The target was the Ig-like V-type domain of human Thy-1 membrane glycoprotein.

Target sequence: QKVTSLTACLVDQSLRLDCRHENTSSSPIQYEFSLTRETKKHVLFGTVGVPEHTYRSRTNFTSKYNMKVLYLSAFTSKDEGTYTCALHHSGHSPPISSQNVTVLRDK

Starting antibody Fv, numbered sequentially along each chain: VH: EVHLVESGGGLVQPGRSLRLSCAASGFTFSSSFMHWVRQAPGKGLEWVSDIDIDGRNSGYADSVKGRFTVSRDNAKNSLYLQMNSLRGEDTAIYYCAKEGGFNSPNANNRMDVWGQGTTVTVSS VL: DIQMTQSPILLSASVGDRVTITCRASQSIGHELNWYQQRTNGSPRLLIYAADRLQSGVPSRFSGSGSGTDFTLTINSLQPDDEADYYCQQSADDIPYTFGAGTRLEIK

Predicted complex (target, then binder):
């Protein structure tokens, strides 16, 4: 029950995040994508924290078996930073596992 | 135009087997997740199974796990559901459905095109 | 499993009315909720996905709202062919995807 990788790439000015994880237990797992820049966390999507309103129109999500994919459209330098994928049991538990990836346009 | 056509339904006795097919056209079948959803007479929709783009991963509702097997043949643009050890509660219209937007910026887990359904009746 | 509770079970309204159907999830599903329409003897048809996004080809009198556990489908200015069953469906957990029990909308 852990995040095994988080990878990022640009697809037509959209950031695609691939969050791979182990198979979950019988309980539905909760998850959260966030961006940290300048030490401040911004919740982008998920079932744990409340996503910031400004990302609602820019995010698309799909989940299949062991992979969660988030697209963030219209990627600009304001979106550069460290992205985190976190898994939780129950919405109030600390994360059981997380991975991060730092995204900068010039790599 | 995206089109899904189910076939293979019929009347069978409890304990017997039946194989459903879903023929797909009008889209790149090998790039889409596919679903089976059923509807018992006078009841609501119940998700049955899904399968990933290459068939390596699949999921099942607890009510059918161990008895039903989903598969696909991407060369024939076809989705299948093998139903073994059928019970009365499996009586339903069975729909195949296409998931929209996978592997694109418009991705979301939604069933955006459905077939017309094929009826399975399990009765003594 | 995430349970989806729809209300009302049956709704009767007139052409031109505005109607609201609600759906509640047993745990947070974020925005991962879809709405489907099924006319008598018809197949389900996707109306709304991701809680509030309108599917291509669906009239703008249909709209969705909500997040977390509470969601709403609104139909403005009812038309005769809106008579149907309506289902919500969560897509936050893919095994199993779960549907609400349905709402029957009768016109007149």
């Amino acid at each position: 029950q852990k995040v095994t990788s988080l990878t990022a790439c640009l697809v037509d000015q959209s950031l695609r995040l691939d969050c791979r994880h182990e198979n979950t237990s019988s309980s539905p797992i909760q998850y959260e994508f966030s961006l940290t820049r300048e030490t401040k966390k911004h919740v982008l999507f998920g079932t744990v924290g409340v996503p910031e309103h400004t990302y609602r129109s820019r995010t698309n999500f799909t989940s299949k078996y062991n992979m969660k994919v988030l697209y963030l459209s219209a990627f600009t330098s304001k979106d550069e930073g460290t992205y985190t994928c976190a898994l939780h049991h129950s919405g109030h538990s600390p994360p059981i596992s997380s991975q991060n990836v730092t995204v900068l346009r010039d790599k | 135009e995206v089109h899904l056509v189910e076939s293979g339904g019929g009347l069978v006795q409890p304990g017997r087997s039946l194989r459903l097919s879903c023929a797909a056209s009008g889209f790149t079948f090998s790039s889409s997740f596919m679903h089976w959803v059923r509807q018992a007479p006078g009841k609501g929709l119940e998700w049955v199974s899904d399968i990933d783009i290459d068939g390596r991963n699949s999921g099942y509702a607890d009510s059918v796990k161990g008895r039903f097997t989903v598969s696909r043949d991407n060369a024939k643009n076809s989705l299948y559901l093998q139903m073994n050890s059928l019970r009365g509660e499996d009586t339903a219209i069975y729909y195949c459905a296409k998931e929209g937007g996978f592997n694109s910026p418009n991705a979301n887990n939604r069933m955006d095109v459905w077939g017309q359904g094929t009826t399975v009746t399990v009765s003594s | 499993d995430i349970q989806m509770t729809q209300s009302p079970i049956l709704l009767s309204a007139s052409v031109g009315d505005r109607v609201t159907i609600t759906c509640r999830a047993s745990q947070s599903i974020g925005h991962e909720l879809n709405w489907y329409q099924q006319r008598t003897n018809g197949s389900p048809r996707l109306l709304i996905y991701a809680a509030d996004r309108l599917q291509s080809g669906v009239p703008s009198r249909f709209s969705g709202s909500g997040s977390g556990t509470d969601f709403t489908l609104t139909i403005n200015s009812l038309q005769p062919d809106d008579e149907a069953d309506y289902y919500c469906q969560q897509s936050a957990d893919d095994i199993p995807y779960t549907f609400g029990a349905g709402t029957r909308l009768e016109i007149k």

All structures and changes in binding were computed, and none was confirmed by measurement.

In trial 1, what heavy-chain Asp50Asn and light-chain Asp52Ser produced was far weaker predicted binding than that of the starting design, the first incumbent. Heavy-chain Asp50 (CDR-H2) had hydrogen-bonded to target Tyr65, and light-chain Asp52 (CDR-L2) had formed a salt bridge with target Arg56. Both mutations removed a negative charge, but the variant could not be docked reliably and their effects were not separable.

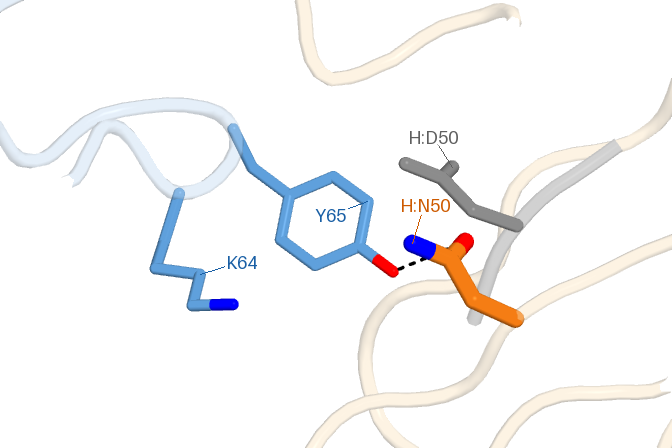
Heavy-chain Asp50Asn beside target Lys64 and Tyr65, with the old side chain in gray, the new one in orange and target residues in blue. These views use one predicted model apiece and draw its polar contacts as dashes; the text follows the consensus of the predictions, so the two can differ.

After light-chain Ala50Tyr in trial 2, the predicted affinity was far lower than the incumbent's. The backbone of this CDR-L2 alanine had hydrogen-bonded to target Arg56, whereas the variant had no dependable placement. Such a close approach probably left no room for an aromatic ring.

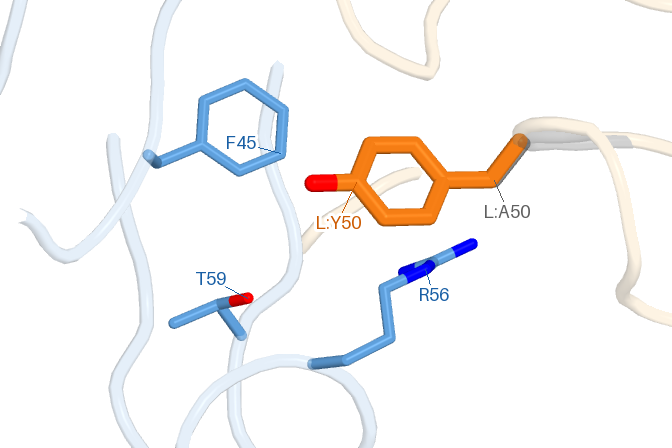
Light-chain Ala50Tyr, overlaid on the earlier design's pose, with target Phe45, Arg56 and Thr59.

With light-chain Gly30Ala and Asp52Gln included in trial 3, the binder was predicted to fall far short of the incumbent. Gly30 (CDR-L1) had only grazed target Gly46 and Thr47, and no credible complex emerged. Glutamine could not reproduce the salt bridge to target Arg56, although crowding by the added methyl group may also have mattered.

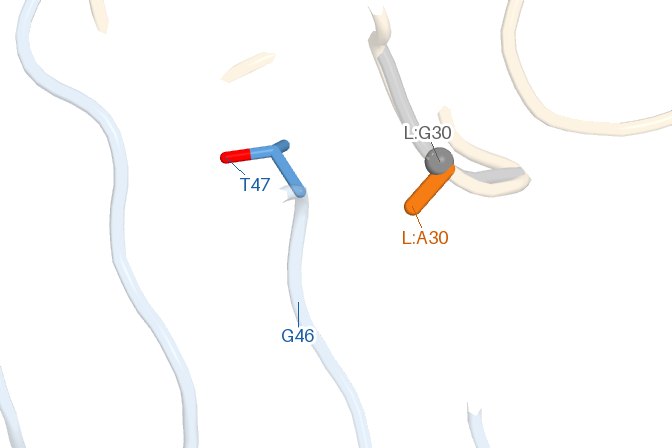
Light-chain Gly30Ala, overlaid on the earlier design's pose, with target Gly46 and Thr47.

In trial 4, heavy-chain Asn106Gly and Ala107Val produced much weaker predicted binding. Position 106 lost its faint contact with target Asn60, and valine only brushed target Thr62 and Tyr71, against which alanine had packed. Elsewhere in CDR-H3, Phe102, Asn103 and Ser104 lost contacts with target Thr62, Arg16 and Tyr71, respectively. A flexible glycine beside a branched valine may have reshaped the loop.

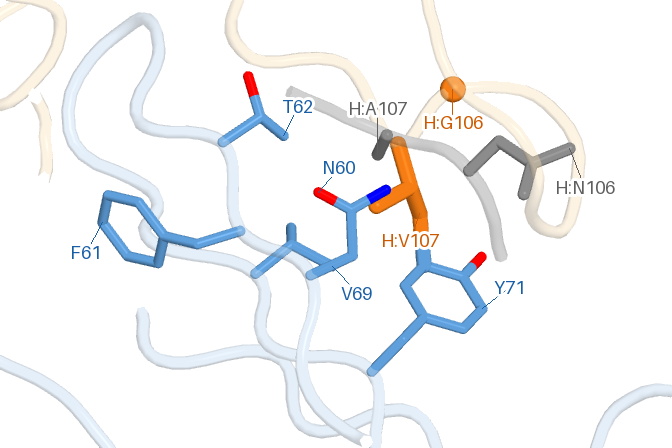
Heavy-chain Asn106Gly and Ala107Val with target Asn60, Phe61, Thr62, Val69 and Tyr71.

After heavy-chain Asn57Arg and light-chain His31Tyr in trial 5, the predicted affinity was higher, and this variant became the incumbent. Arg57 (CDR-H2) still packed against target Tyr65, though without asparagine's backbone hydrogen bond. Tyr31 (CDR-L1), like histidine, lay against target Arg56. Its larger ring may have suited the guanidinium group better, but neither mutation was tested alone.

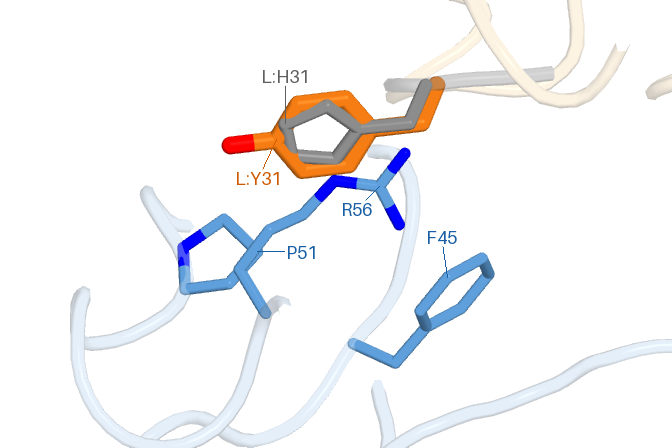
Light-chain His31Tyr with target Phe45, Pro51 and Arg56.

With heavy-chain Phe33Asp and Asn109Glu in trial 6, the binder was expected to underperform the incumbent. Asp33 (CDR-H1) gained a salt bridge to target Lys64 but gave up the ring's packing against target Tyr65. Glu109 (CDR-H3) kept contact without asparagine's hydrogen bonds to target Thr62 and Ser63, and heavy-chain Asn103 released target Arg16. The new charge pair apparently did not offset these losses.

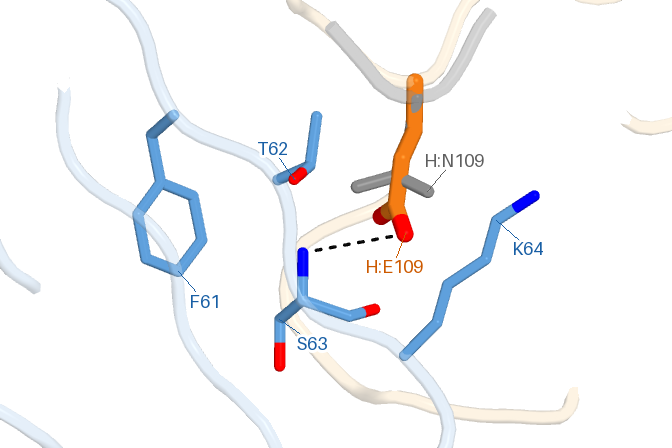
Heavy-chain Asn109Glu with target Phe61, Thr62, Ser63 and Lys64.

What heavy-chain Phe33Tyr and Pro105Trp produced in trial 7 was weaker predicted binding. Tyr33 preserved the packing against target Lys64 and Tyr65. Trp105 (CDR-H3) kept proline's contacts with target Asn60 and Tyr71 and extended to Ser14, Leu72 and Ser73. The contacts did not explain the decline, though losing proline may have loosened the loop.

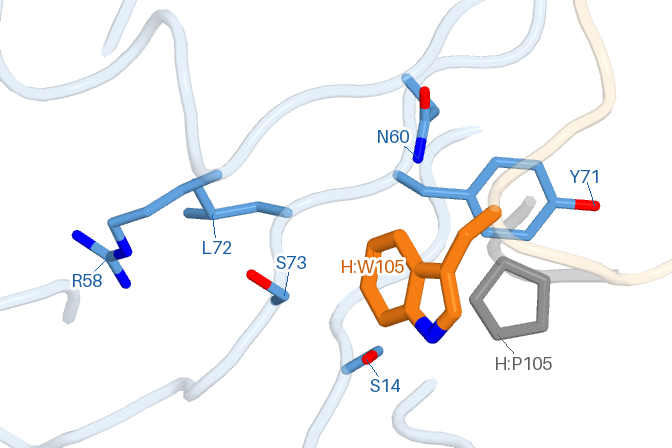
Heavy-chain Pro105Trp with target Ser14, Asn60, Tyr71, Leu72 and Ser73.

After heavy-chain Asp52Glu and light-chain Tyr31Gly and Ala92Leu in trial 8, the computed affinity was far lower. In the incumbent, heavy-chain Asp52 (CDR-H2) engaged target Tyr65, light-chain Tyr31 covered target Arg56, and light-chain Ala92 (CDR-L3) just reached target Tyr31. The variant's pose was too uncertain to distinguish loss of the ring from crowding by the longer side chains.

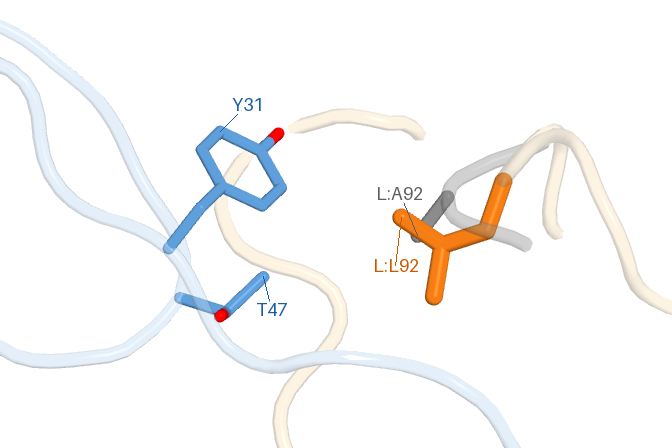
Light-chain Ala92Leu with target Tyr31 and Thr47.

With heavy-chain Arg56Lys, Glu99Met and Asn108Ser in trial 9, the binder was predicted to outbind the incumbent, which it replaced. Position 56 (CDR-H2) made no stable contact before or after, and position 108 (CDR-H3) remained in light contact with target Phe61 and Thr62. Met99 gave up glutamate's salt bridge to target Lys64, and heavy-chain Asn109 lost its hydrogen bond to target Thr62. However, heavy-chain Phe102 gained packing against target Met67 and Val69 and a backbone hydrogen bond to Tyr71, suggesting that the mutations together seated CDR-H3 better.

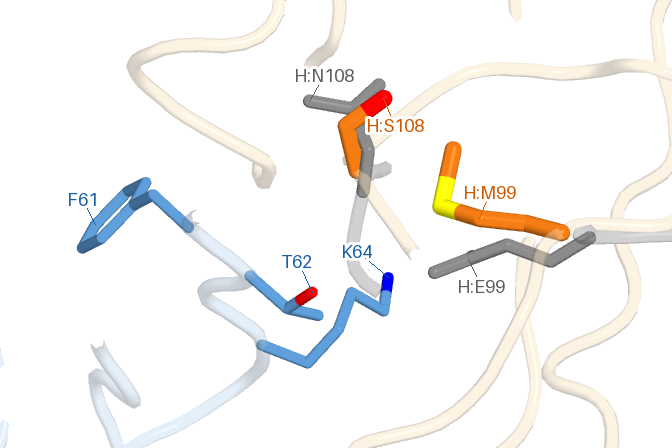
Heavy-chain Glu99Met and Asn108Ser with target Phe61, Thr62 and Lys64.

In trial 10, heavy-chain Phe33Tyr and Gly59Lys with light-chain Arg53Tyr produced far weaker predicted binding. Lys59 (CDR-H2) packed against target Tyr65, but Tyr33 no longer did, and heavy-chain Ile51 lost its backbone hydrogen bond there. Heavy-chain Phe102 withdrew from target Lys64 and Met67. Light-chain Arg53 (CDR-L2) had hydrogen-bonded to target Asn60 and the backbone of Arg56 and Thr59, whereas tyrosine merely rested against Arg56. Those bonds may have outweighed the repulsion between the arginines.

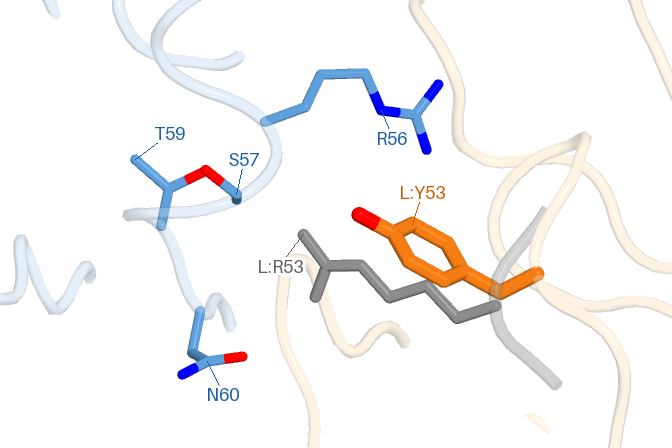
Light-chain Arg53Tyr with target Arg56, Ser57, Thr59 and Asn60.

After light-chain Asp52Ala in trial 11, the predicted affinity was far lower. The salt bridge to target Arg56 disappeared. Although heavy-chain Asn109 regained target Thr62, heavy-chain Ile51 lost its bond to target Tyr65, and heavy-chain Phe102 left target Met67 and Val69. This single mutation, in agreement with the serine and glutamine variants, suggested that the carboxylate anchored the whole Fv.

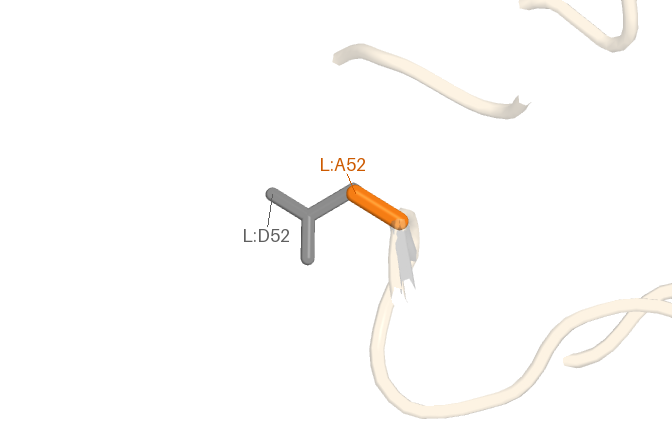
Light-chain Asp52Ala, with the old binder overlaid on the new pose and no target residue near enough to draw.

With light-chain Ile95Val and Pro96Ile in trial 12, the binder was expected to outbind the incumbent, and both mutations were carried forward. Neither CDR-L3 position had made lasting contact in the incumbent, and Val95 only skimmed target Thr24. Neighboring Asp94 exchanged a salt bridge to target Lys64 for packing and a hydrogen bond with target Ser63, while light-chain Tyr31 gained target Phe45. The benefit was probably indirect, through loop shape.

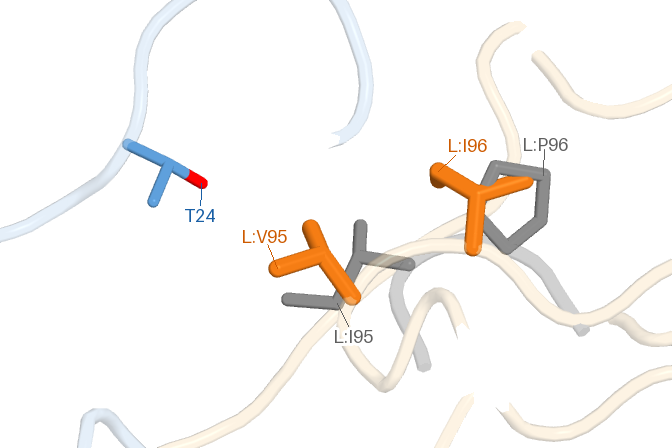
Light-chain Ile95Val and Pro96Ile with target Thr24.

What heavy-chain Ser32Tyr and light-chain Ser91Thr produced in trial 13 was essentially unaltered predicted binding, so the incumbent was retained. Neither position, in CDR-H1 and CDR-L3 respectively, engaged the target consistently before or after. Light-chain Asp94 gained a salt bridge to target Lys68 but lost a bond to the Lys64 backbone, and light-chain Tyr31 left target Phe45. These shifts may have cancelled out.

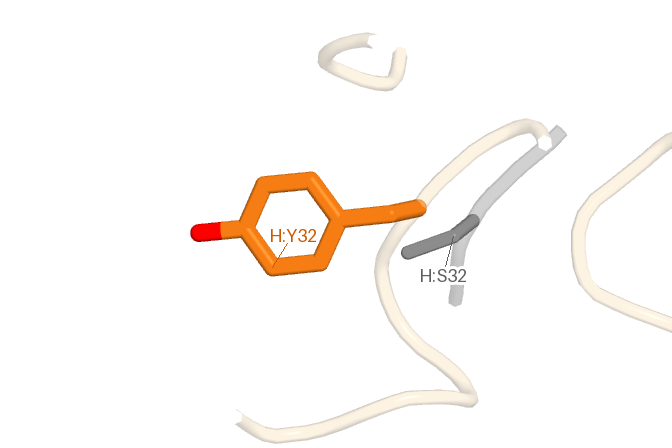
Heavy-chain Ser32Tyr, with no target residue near enough to draw.

After heavy-chain Ala107Leu and light-chain Tyr97Asn in trial 14, the predicted affinity was lower. Leucine, like alanine, only grazed target Asn60, Phe61 and Thr62. Tyr97 (CDR-L3) had packed against and hydrogen-bonded to target Lys64, which the shorter asparagine scarcely reached. Since the shifts at light-chain Asp94 and Tyr31 matched those of trial 13, losing tyrosine's hold on the lysine was a plausible cause.

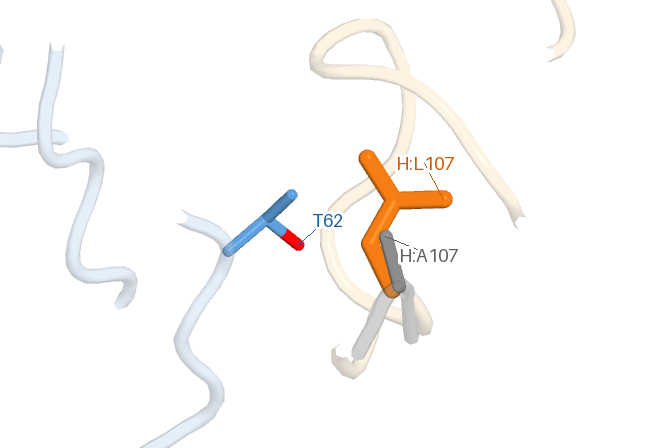
Heavy-chain Ala107Leu with target Thr62.

With heavy-chain Asp52Trp in trial 15, the binder was predicted to underperform the incumbent. Tryptophan packed against target Lys64 and Tyr65, but the position's backbone hydrogen bond to Tyr65 was lost. Heavy-chain Phe33 also left Tyr65, and heavy-chain Arg57 switched its bond from the Tyr65 backbone to target Asn66. Despite new contacts, including a bond from heavy-chain Gly59 to Tyr65, the indole seemed to disturb a site fitted to a shorter side chain.

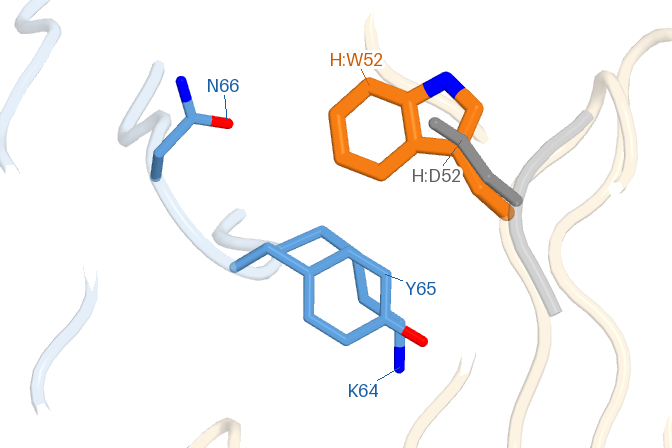
Heavy-chain Asp52Trp with target Lys64, Tyr65 and Asn66.

In trial 16, light-chain Tyr31Trp and Asp93Ser produced weaker predicted binding. Tryptophan covered the same target residues as tyrosine: Phe45, Pro51 and Arg56. Ser93 (CDR-L3) lost aspartate's packing against target Pro28, and adjacent Asp94 gained target Lys68 at the expense of packing against Ser63 and hydrogen bonds with Lys64. The cost may therefore have arisen in CDR-L3, although the mutations were not separated.

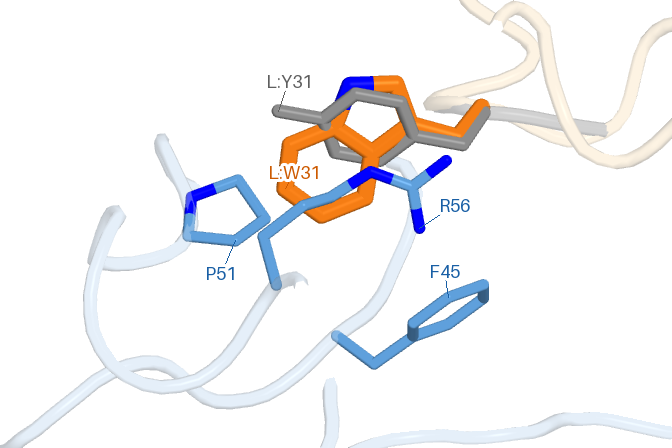
Light-chain Tyr31Trp with target Phe45, Pro51 and Arg56.

After light-chain Glu32Ile in trial 17, the predicted affinity was higher, and the variant became the incumbent. Glutamate at this CDR-L1 position had lain against target Phe45 and Phe61 without a salt bridge. Isoleucine kept those contacts and added target Tyr31. Placing hydrocarbon instead of charge against this aromatic patch apparently outweighed the lost contacts of light-chain Tyr31 with target Phe45 and heavy-chain Pro105 with target Asn60.

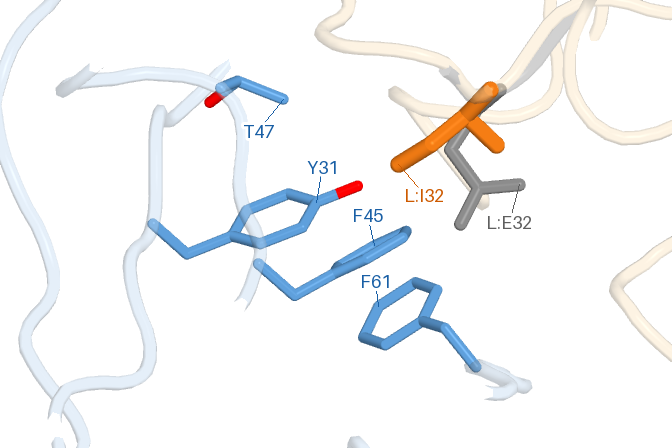
Light-chain Glu32Ile with target Tyr31, Phe45, Thr47 and Phe61.

With heavy-chain Met99Glu and light-chain Tyr31Thr in trial 18, the binder was expected to underperform the incumbent. Glu99 restored the salt bridge to target Lys64, and CDR-H3 both gained and lost hydrogen bonds. Threonine, however, could not match tyrosine's packing against target Pro51 and Arg56. Heavy-chain Asp50 also stopped packing against target Lys64, and light-chain Ser28 lost its bond to target Gln30. Losing the ring may have cost more than the salt bridge returned.

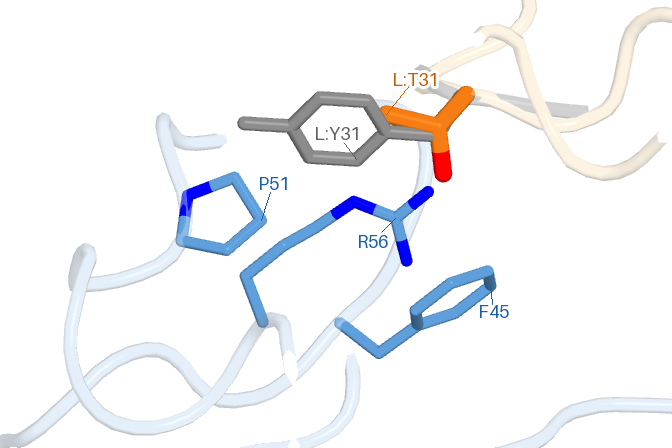
Light-chain Tyr31Thr with target Phe45, Pro51 and Arg56.

The best design overall came from trial 17. It carried heavy-chain Arg56Lys, Asn57Arg, Glu99Met and Asn108Ser and light-chain His31Tyr, Glu32Ile, Ile95Val and Pro96Ile. Its interface was modelled with confidence, and its predicted binding was far stronger than the starting design's.

Final sequence: VH: EVHLVESGGGLVQPGRSLRLSCAASGFTFSSSFMHWVRQAPGKGLEWVSDIDIDGKRSGYADSVKGRFTVSRDNAKNSLYLQMNSLRGEDTAIYYCAKMGGFNSPNASNRMDVWGQGTTVTVSS VL: DIQMTQSPILLSASVGDRVTITCRASQSIGYILNWYQQRTNGSPRLLIYAADRLQSGVPSRFSGSGSGTDFTLTINSLQPDDEADYYCQQSADDVIYTFGAGTRLEIK

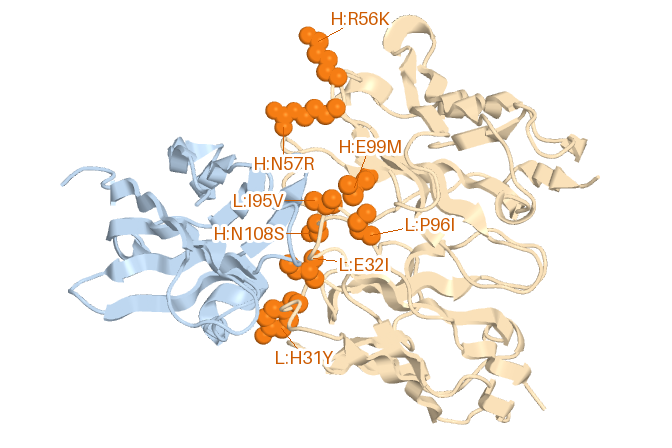
The final complex, with the target in pale blue, the binder in pale orange and side chains differing from the start as orange spheres.

Around helical target Arg56, the predictions favored an aspartate at light-chain 52 and a small residue at light-chain 50, and they favored isoleucine over glutamate at light-chain 32, facing target Tyr31, Phe45 and Phe61. Each preference rested on a single mutation. Combined mutations also pointed to tyrosine at light-chain 31 and a hydrogen-bonding arginine at light-chain 53.

Target Lys64 and Tyr65 were best served by heavy-chain Phe33, Asp50, Asp52 and Arg57 with light-chain Asp94 and Tyr97, a mixture of aromatic packing and polar bonds. Along the neighboring strands, the favored CDR-H3 placed Phe102 against target Met67 and Val69, Asn103 at Arg16, Pro105 against Tyr71 and Asn109 at Ser63, and it kept a small Ala107.

The predictions disfavored neutralizing light-chain Asp52, adding bulk at light-chain 50 or heavy-chain 52, and, less certainly, removing the rings at heavy-chain 33 and light-chain 31 and 97. Variants that gained a salt bridge to target Lys64 while giving up aromatic packing were also predicted to bind more weakly.